Reading the interface between a minibinder and a GFA family protein

The binder covers a patch of a GFA family protein from Cohaesibacter where several strands meet their neighbouring loops. Aromatic and aliphatic side chains lie across this surface, with polar and charged groups around them. The binder, a helical protein of 79 residues, meets it mainly through its second helix. All structures and outcomes here are computed, with a model judging each interface, and none is measured.

Target sequence, possibly one domain of the protein: MKEDQRERLSGTCLCGAVAFGVSGTIAGFYLCHCHRCQKASGSAHGANLFIKDGAVDWLSGQEHVKSYQLPDSNNARSFCSCCGSPLPHFHEAIGQWQIPAGSLDTPITRAPDAQIFVASRPDWSEKRDTVRCFDALPE

Starting binder: MVMAEVDPDKIHSLEDMANAILSIKRKYGLSNEEFADELAFMYIAMQDELSQKQMKYLERVIKLAREGKSDGEFERIAQ

In silico complex, binder last:
């Protein structure tokens, strides 16, 4: 039997109104490029941890946590009603917490398990490895 | 992510779904816990390619696997 690698993570929304802790086992860490994840993130892909056998503890600001579910879909997300930042969401159908990677303040010591739906990537993101990089703002 | 081997174009019934996922469970020797985890990934990743009936079947199998039910029970609810 493989030893469980239980994690203890924590995070906040952008404005600080919501703070949370996470405990559990990482079932997966995915970069999803599908069109729904593009819309949900406003970016080329979503970045999410999936936690099984765990819990999210809303340390503060739970009253600001709101959820949206796309009609006729299992696509759902939670966010801070004060600032819009993505927050953890429990998917009852699969019994797992979806944690937006960018909502975490603690380090994620595990690399993503996969990039999925890469065929749906927008053209502008396919060549990002060739785009000039700056440590801060460009000159 | 062994459930990525499922070809949705070859799934025409719940019996086909059951055969496909259980074939993978046997091929990789998955425990019920591992099986449920792989099905949860499939549920998220393939929602646009599977019918609502197939999605609800996956929900039921995930629950039953976590409850320790047998492969025969997963087959039975596909009928």
């Amino acid at each position: 039997m493989k030893e469980d690698q239980r994690e203890r993570l924590s995070g906040t929304c952008l404005c600080g109104a919501v703070a949370f802790g996470v405990s559990g086992t990482i079932a997966g860490f995915y970069l999803c490029h599908c069109h729904r994840c593009q819309k949900a993130s406003g970016s080329a892909h979503g970045a999410n941890l999936f936690i099984k056998d765990g819990a999210v503890d809303w340390l503060s600001g739970q009253e600001h946590v709101k959820s949206y579910q796309l009609p006729d879909s299992n696509n759902a997300r939670s966010f801070c009603s004060c600032c819009g930042s993505p927050l953890p969401h429990f998917h009852e159908a699969i019994g797992q917490w979806q944690i937006p990677a960018g909502s975490l303040d603690t380090p994620i010591t595990r690399a993503p398990d996969a990039q999925i739906f890469v065929a749906s990537r927008p053209d502008w993101s396919e060549k990002r490895d060739t785009v000039r990089c700056f440590d801060a703002l460009p000159e | 992510m062994v459930m990525a081997e499922v070809d949705p174009d070859k799934i025409h019934s719940l019996e086909d779904m059951a055969n496909a996922i259980l074939s993978i469970k046997r091929k990789y020797g998955l425990s019920n816990e591992e099986f449920a985890d792989e099905l949860a990934f499939m549920y998220i990743a393939m929602q646009d390619e599977l019918s609502q009936k197939q999605m609800k079947y996956l929900e039921r199998v995930i629950k039953l696997a976590r409850e320790g039910k047998s492969d025969g029970e997963f087959e039975r609810i596909a009928q």

In the starting model, the binder's A40, F41, Y43 and I44 rest against a surface that includes the target's Y30, F50, A93, I94 and I116. The binder's E33 and D37 form salt bridges with target K52, and its D48 forms one with target R36. Each variant is compared with the baseline, the best design up to that point, and every substitution is in the binder.

Variant 1. What follows from M1→L at the amino terminus and D48→E in the loop after helix 2? Prediction: the variant ranks about the same, and the baseline stays. Leucine still touches target Y30, though it gives up methionine's contact with A114. Glutamate is one carbon longer than aspartate and carries the same charge, and it keeps the salt bridge to target R36. Both substitutions preserve the chemistry of their positions, which probably explains the even result.

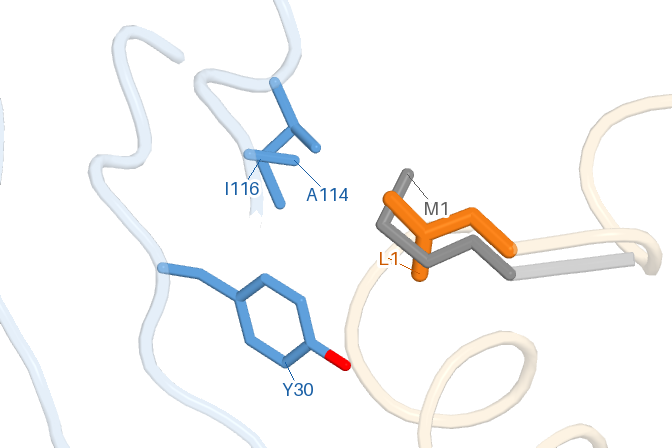
M1→L beside target Y30, A114 and I116, with the old side chain gray, the new one orange and target residues blue. Dashes in these pictures mark polar contacts in a single prediction; the text goes by what most predictions agree on, which may be fewer bonds.

Variant 2. How does the design fare with I44→A in helix 2 and R66→M in helix 3? Prediction: it ranks far worse and is set aside. In the baseline, I44 lies against target F50 and I94, while R66 donates a hydrogen bond to the backbone of target I94. Alanine has much less nonpolar surface to offer, and methionine's side chain cannot make that bond. The model no longer places the binder reliably, so the new contacts are unknown, and either loss could be responsible.

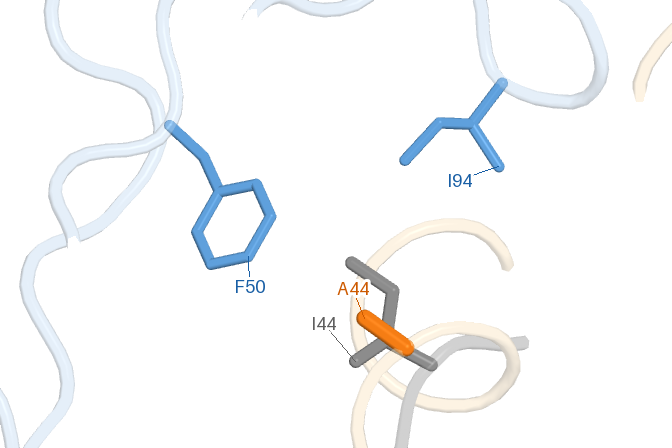
I44→A with target F50 and I94.

Variant 3. What about A40→E and F41→K in helix 2, together with Q47→M just beyond it? Prediction: this is a poorer predicted binder, and the baseline is unchanged. Originally A40 touches target I94, F41 leans on target Y30 and I116, and Q47 only grazes the target loop from S73 to N75. The variant's binding position is uncertain. Charged groups are costly to bury against nonpolar surfaces, which makes the substitutions at 40 and 41 plausible causes, though neither is tested alone.

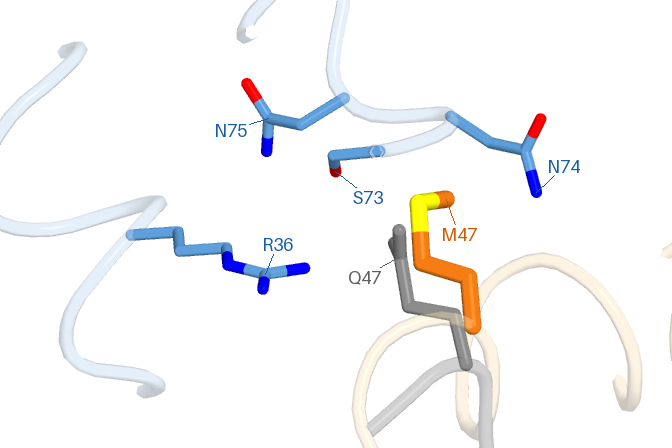
Q47→M near target R36, S73, N74 and N75, with the variant laid onto the earlier design's pose.

Variant 4. What does Y43→W, in helix 2, do on its own? Prediction: the variant ranks better and becomes the baseline. Tyrosine hydrogen-bonds to target N74 and lies against N74, A93 and I94. Tryptophan gives up that hydrogen bond but keeps the other contacts and also reaches target H91. The binder's Q47 now settles against N74 as well. The larger ring system seems to cover this site more fully, and that appears to outweigh the loss of the tyrosine hydroxyl.

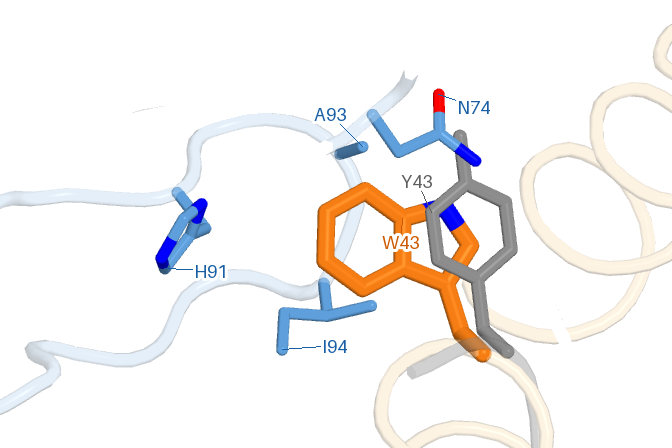
Y43→W among target N74, H91, A93 and I94.

Variant 5. Where do D37→Y and I44→V, both in helix 2, leave the design? Prediction: it ranks far worse, so neither substitution is kept. D37 has been forming a salt bridge with target K52, which an uncharged tyrosine cannot replace. Valine is one carbon smaller than isoleucine and may fit less closely against target F50 and I94. These are inferences from the old contacts, because the model finds no dependable arrangement for this complex and the two substitutions are not separated.

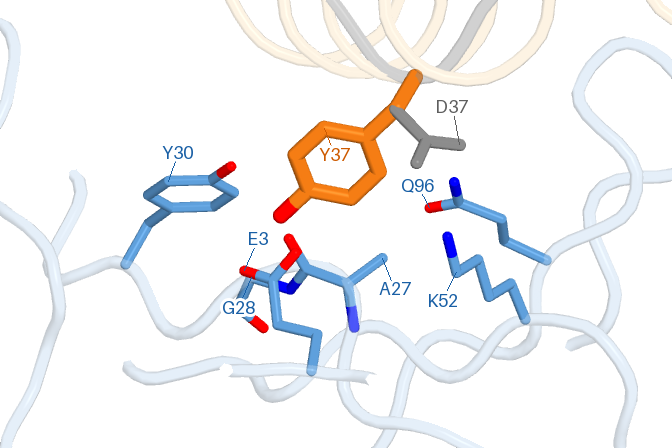
D37→Y near target residues including A27, Y30, K52 and Q96, with the variant laid onto the earlier design's pose.

Variant 6. What happens with the neighbouring helix 2 substitutions I44→L and A45→Y? Prediction: the result is a better predicted binder, and both pass into the baseline. Leucine keeps isoleucine's contacts with target F50 and I94. Alanine at 45 only brushes target I116 and F117, whereas tyrosine spreads across Y30, C32, F50 and I116. An aromatic ring suits such a largely nonpolar surface and is the more visible change, but leucine's different shape may also contribute.

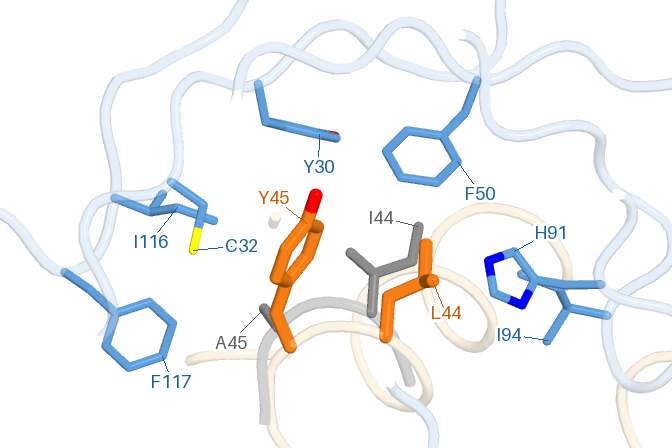
I44→L and A45→Y with target Y30, C32, F50, H91, I94, I116 and F117.

Variant 7. How does M3→F, near the amino terminus, compare? Prediction: it ranks worse, and methionine stays. Neither side chain at position 3 makes a lasting contact with the target. Elsewhere, the binder's Y45 picks up a contact with target F117, so an added contact need not mean a higher ranking. The contacts do not explain the decline.

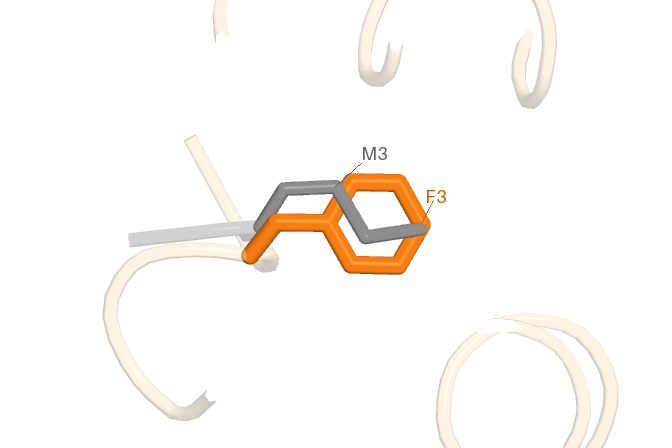
M3→F, with no target residue close enough to be drawn.

Variant 8. What comes of L30→M in the loop before helix 2, E38→Y within that helix and Q47→N after it? Prediction: the combination ranks far worse and is dropped. Positions 30 and 38 have no steady hold on the target before or after. In the current baseline, Q47 lies against target R36, S73 and N74, with hydrogen bonds to S73 and the N74 backbone. The shorter asparagine still touches N74 but hydrogen-bonds to R36 instead. The binder's M1 also leaves target Y30, while its Y45 gains F117. This variant alone cannot show which substitution does the damage.

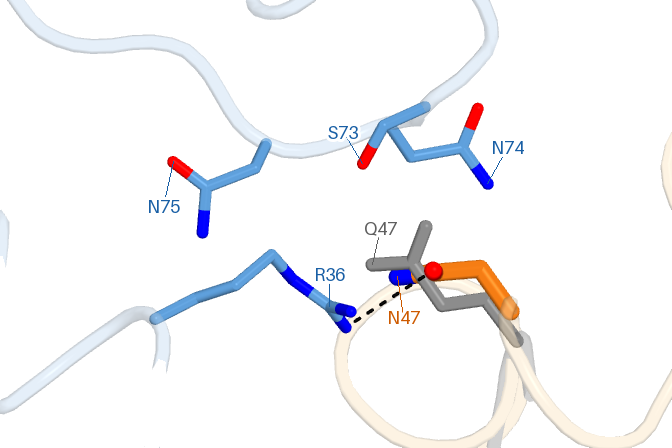
Q47→N beside target R36, S73, N74 and N75.

Variant 9. And what of M1→V at the terminus, Q47→N in the loop and Q52→R in helix 3? Prediction: this variant ranks better, and all three substitutions join the baseline. Valine keeps the contact with target Y30 and lets go of A114. This time N47 retains glutamine's hydrogen bonds to target S73 and the N74 backbone, though it loses touch with R36. The binder's Q52 has no steady partner, whereas R52 just reaches target D72, S73 and N74. Its positive charge might complement D72, but no salt bridge appears, and the credit cannot be divided. Asparagine at 47 is evidently acceptable in this setting.

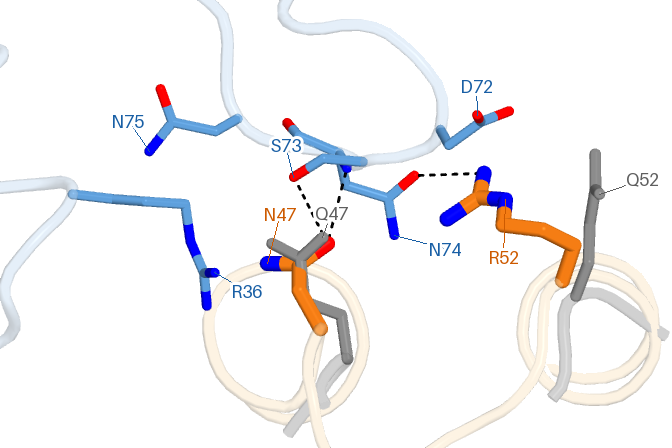
Q47→N and Q52→R near target R36, D72, S73, N74 and N75.

Variant 10. What is the effect of W43→Y, which restores the starting residue in helix 2? Prediction: the variant is a far poorer predicted binder, so tryptophan remains. Both residues hydrogen-bond to target N74 through their own backbone, and tyrosine adds a side-chain bond to it. However, the contact with target H91 disappears, the binder's N47 loses its bond to the N74 backbone, and its I62 parts from target I94. As in variant 4, the larger ring is favored, perhaps because it both covers more surface and helps seat nearby binder residues.

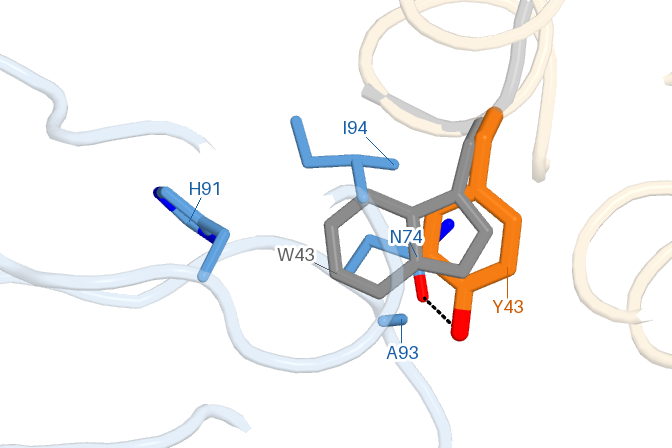
W43→Y among target N74, H91, A93 and I94.

Variant 11. How do M3→F near the terminus and I21→L and S23→D in helix 1 perform together? Prediction: they rank worse, and the baseline holds. None of these positions engages the target consistently with either side chain, but the binder's V1 loses its contact with target Y30. Given variant 7, F3 is a reasonable suspect, although the helix 1 substitutions could play a part.

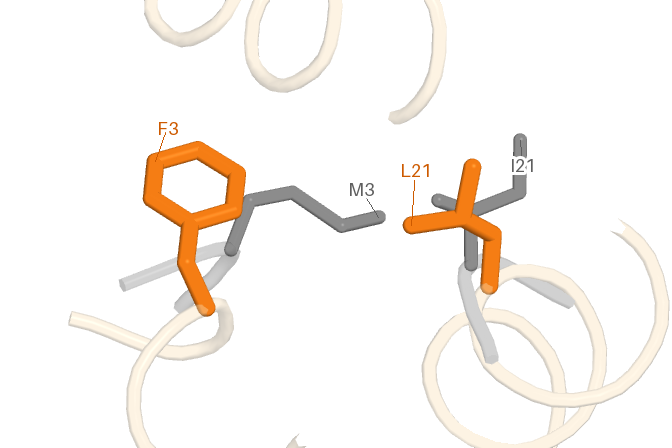
M3→F and I21→L, with no target residue close enough to be drawn.

Variant 12. What results from pairing I21→L in helix 1 with L30→M in the following loop? Prediction: the ranking is essentially unchanged, and neither is adopted. Each exchanges one nonpolar side chain for another of similar size, at a position with no regular target contact. With L30→M tolerated here and Q47→N in variant 9, suspicion for variant 8 shifts toward E38→Y, though the combination itself could be at fault.

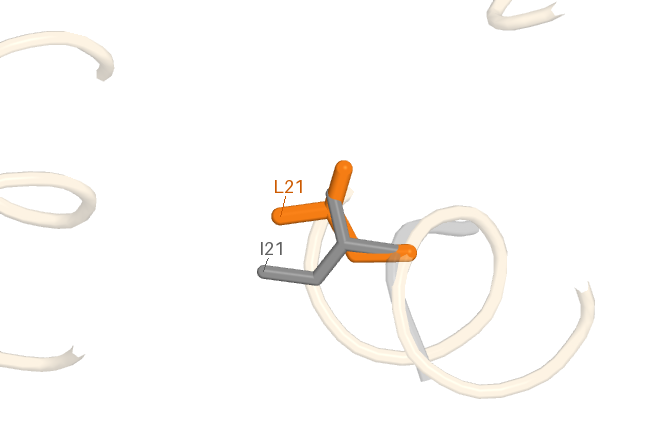
I21→L, with no target residue close enough to be drawn.

Variant 13. What do Y45→M in helix 2 and E49→Y in the next loop bring? Prediction: the design ranks far worse, and both are discarded. Methionine keeps tyrosine's contacts with target F50 and I116 and adds F117, but it no longer reaches Y30 or C32. Y49 rests on target F117, which E49 only skims, and the binder's M55 gains a contact with target N74. These additions apparently fail to make up for losing the broad ring at 45. That reading fits variant 6, although Y49 may carry a cost of its own.

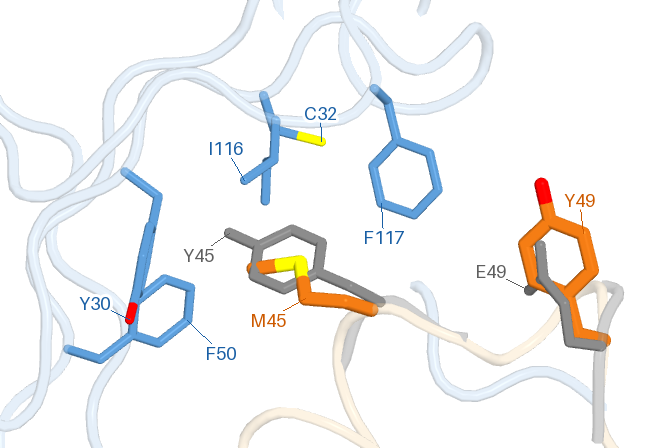
Y45→M and E49→Y with target Y30, C32, F50, I116 and F117.

Variant 14. How does the design respond to V2→I near the terminus and S23→D in helix 1? Prediction: it ranks about level with the baseline, which is retained. One substitution adds a carbon and the other a negative charge, but neither position has a persistent target partner before or after, which may be why they matter so little.

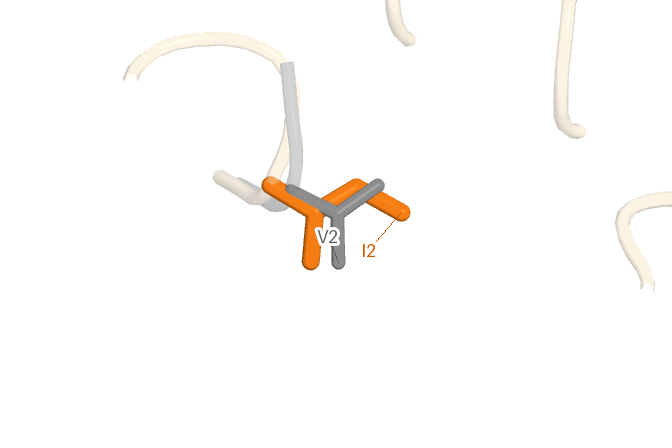
V2→I, with no target residue close enough to be drawn.

Variant 15. What does M3→F do alone on the present baseline? Prediction: it is again a poorer predicted binder and is not kept. Position 3 still makes no stable contact with the target, so the interface offers no explanation. A rigid ring might disturb the binder's own terminal segment, but that is conjecture. The result does support F3 as the liability in variant 11.

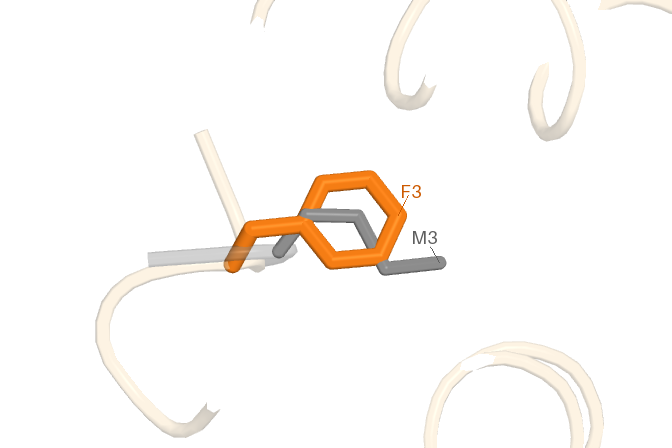
M3→F, with no target residue near enough to show.

Variant 16. What happens when L30→M, before helix 2, is combined with K56→E in helix 3? Prediction: the variant ranks much the same, leaving the baseline in place. Neither position touches the target steadily in either form. Even a charge reversal seems to be tolerated at 56, presumably because it has no partner across the interface.

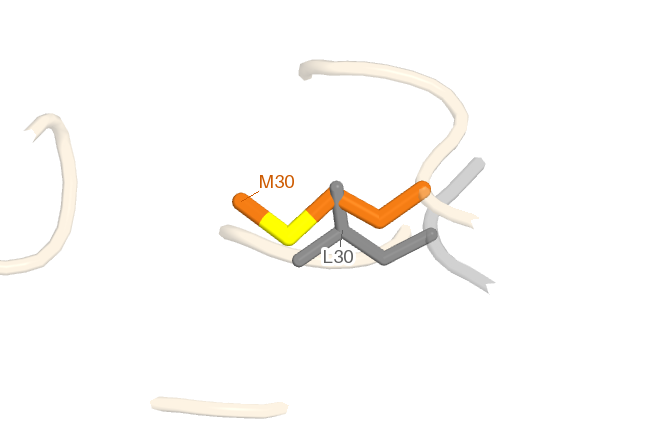
L30→M, with no target residue close enough to be drawn.

The best design overall is variant 9, which carries M1→V, Y43→W, I44→L, A45→Y, Q47→N and Q52→R. It ranks far better than the starting design, and the model is confident about its predicted interface.

Final binder: VVMAEVDPDKIHSLEDMANAILSIKRKYGLSNEEFADELAFMWLYMNDELSRKQMKYLERVIKLAREGKSDGEFERIAQ

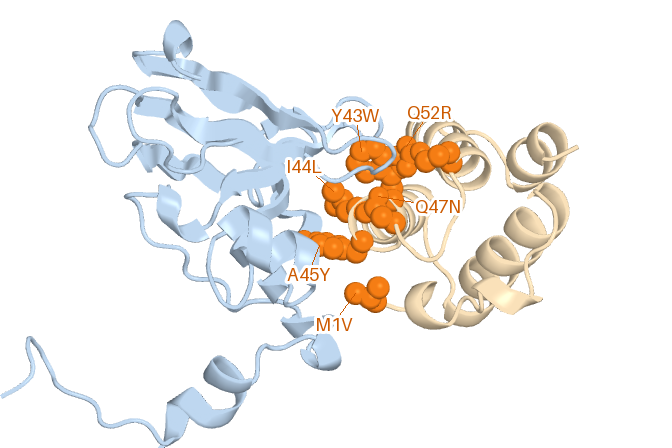
The whole final complex, with the target pale blue, the binder pale orange and side chains that differ from the start shown as orange spheres.

For this target, the predictions favor a broad nonpolar and aromatic face on the binder's second helix. The clearest preference is tryptophan over tyrosine at 43, against target N74, H91, A93 and I94. Beside it, L44 meets target F50, H91 and I94, and Y45 covers Y30, C32, F50 and I116, although their support comes from paired substitutions. The binder's A40 and I62 also touch target I94, its F41 lies on Y30 and I116, and its V1 on Y30.

Around that face, the favored design matches polar groups to the target. Acidic binder residues at 33 and 37 pair with K52, and one at 48 pairs with R36. An amide at 47 hydrogen-bonds to target S73 and the N74 backbone, and the binder's R66 bonds to the backbone of target I94.

The predictions argue against phenylalanine at 3 and a return to tyrosine at 43. Less certainly, because these changes come in groups, they discourage charges at 40 and 41, smaller side chains at 44, tyrosine at 38, losing the ring at 45, and removing the polar contacts of D37 or R66.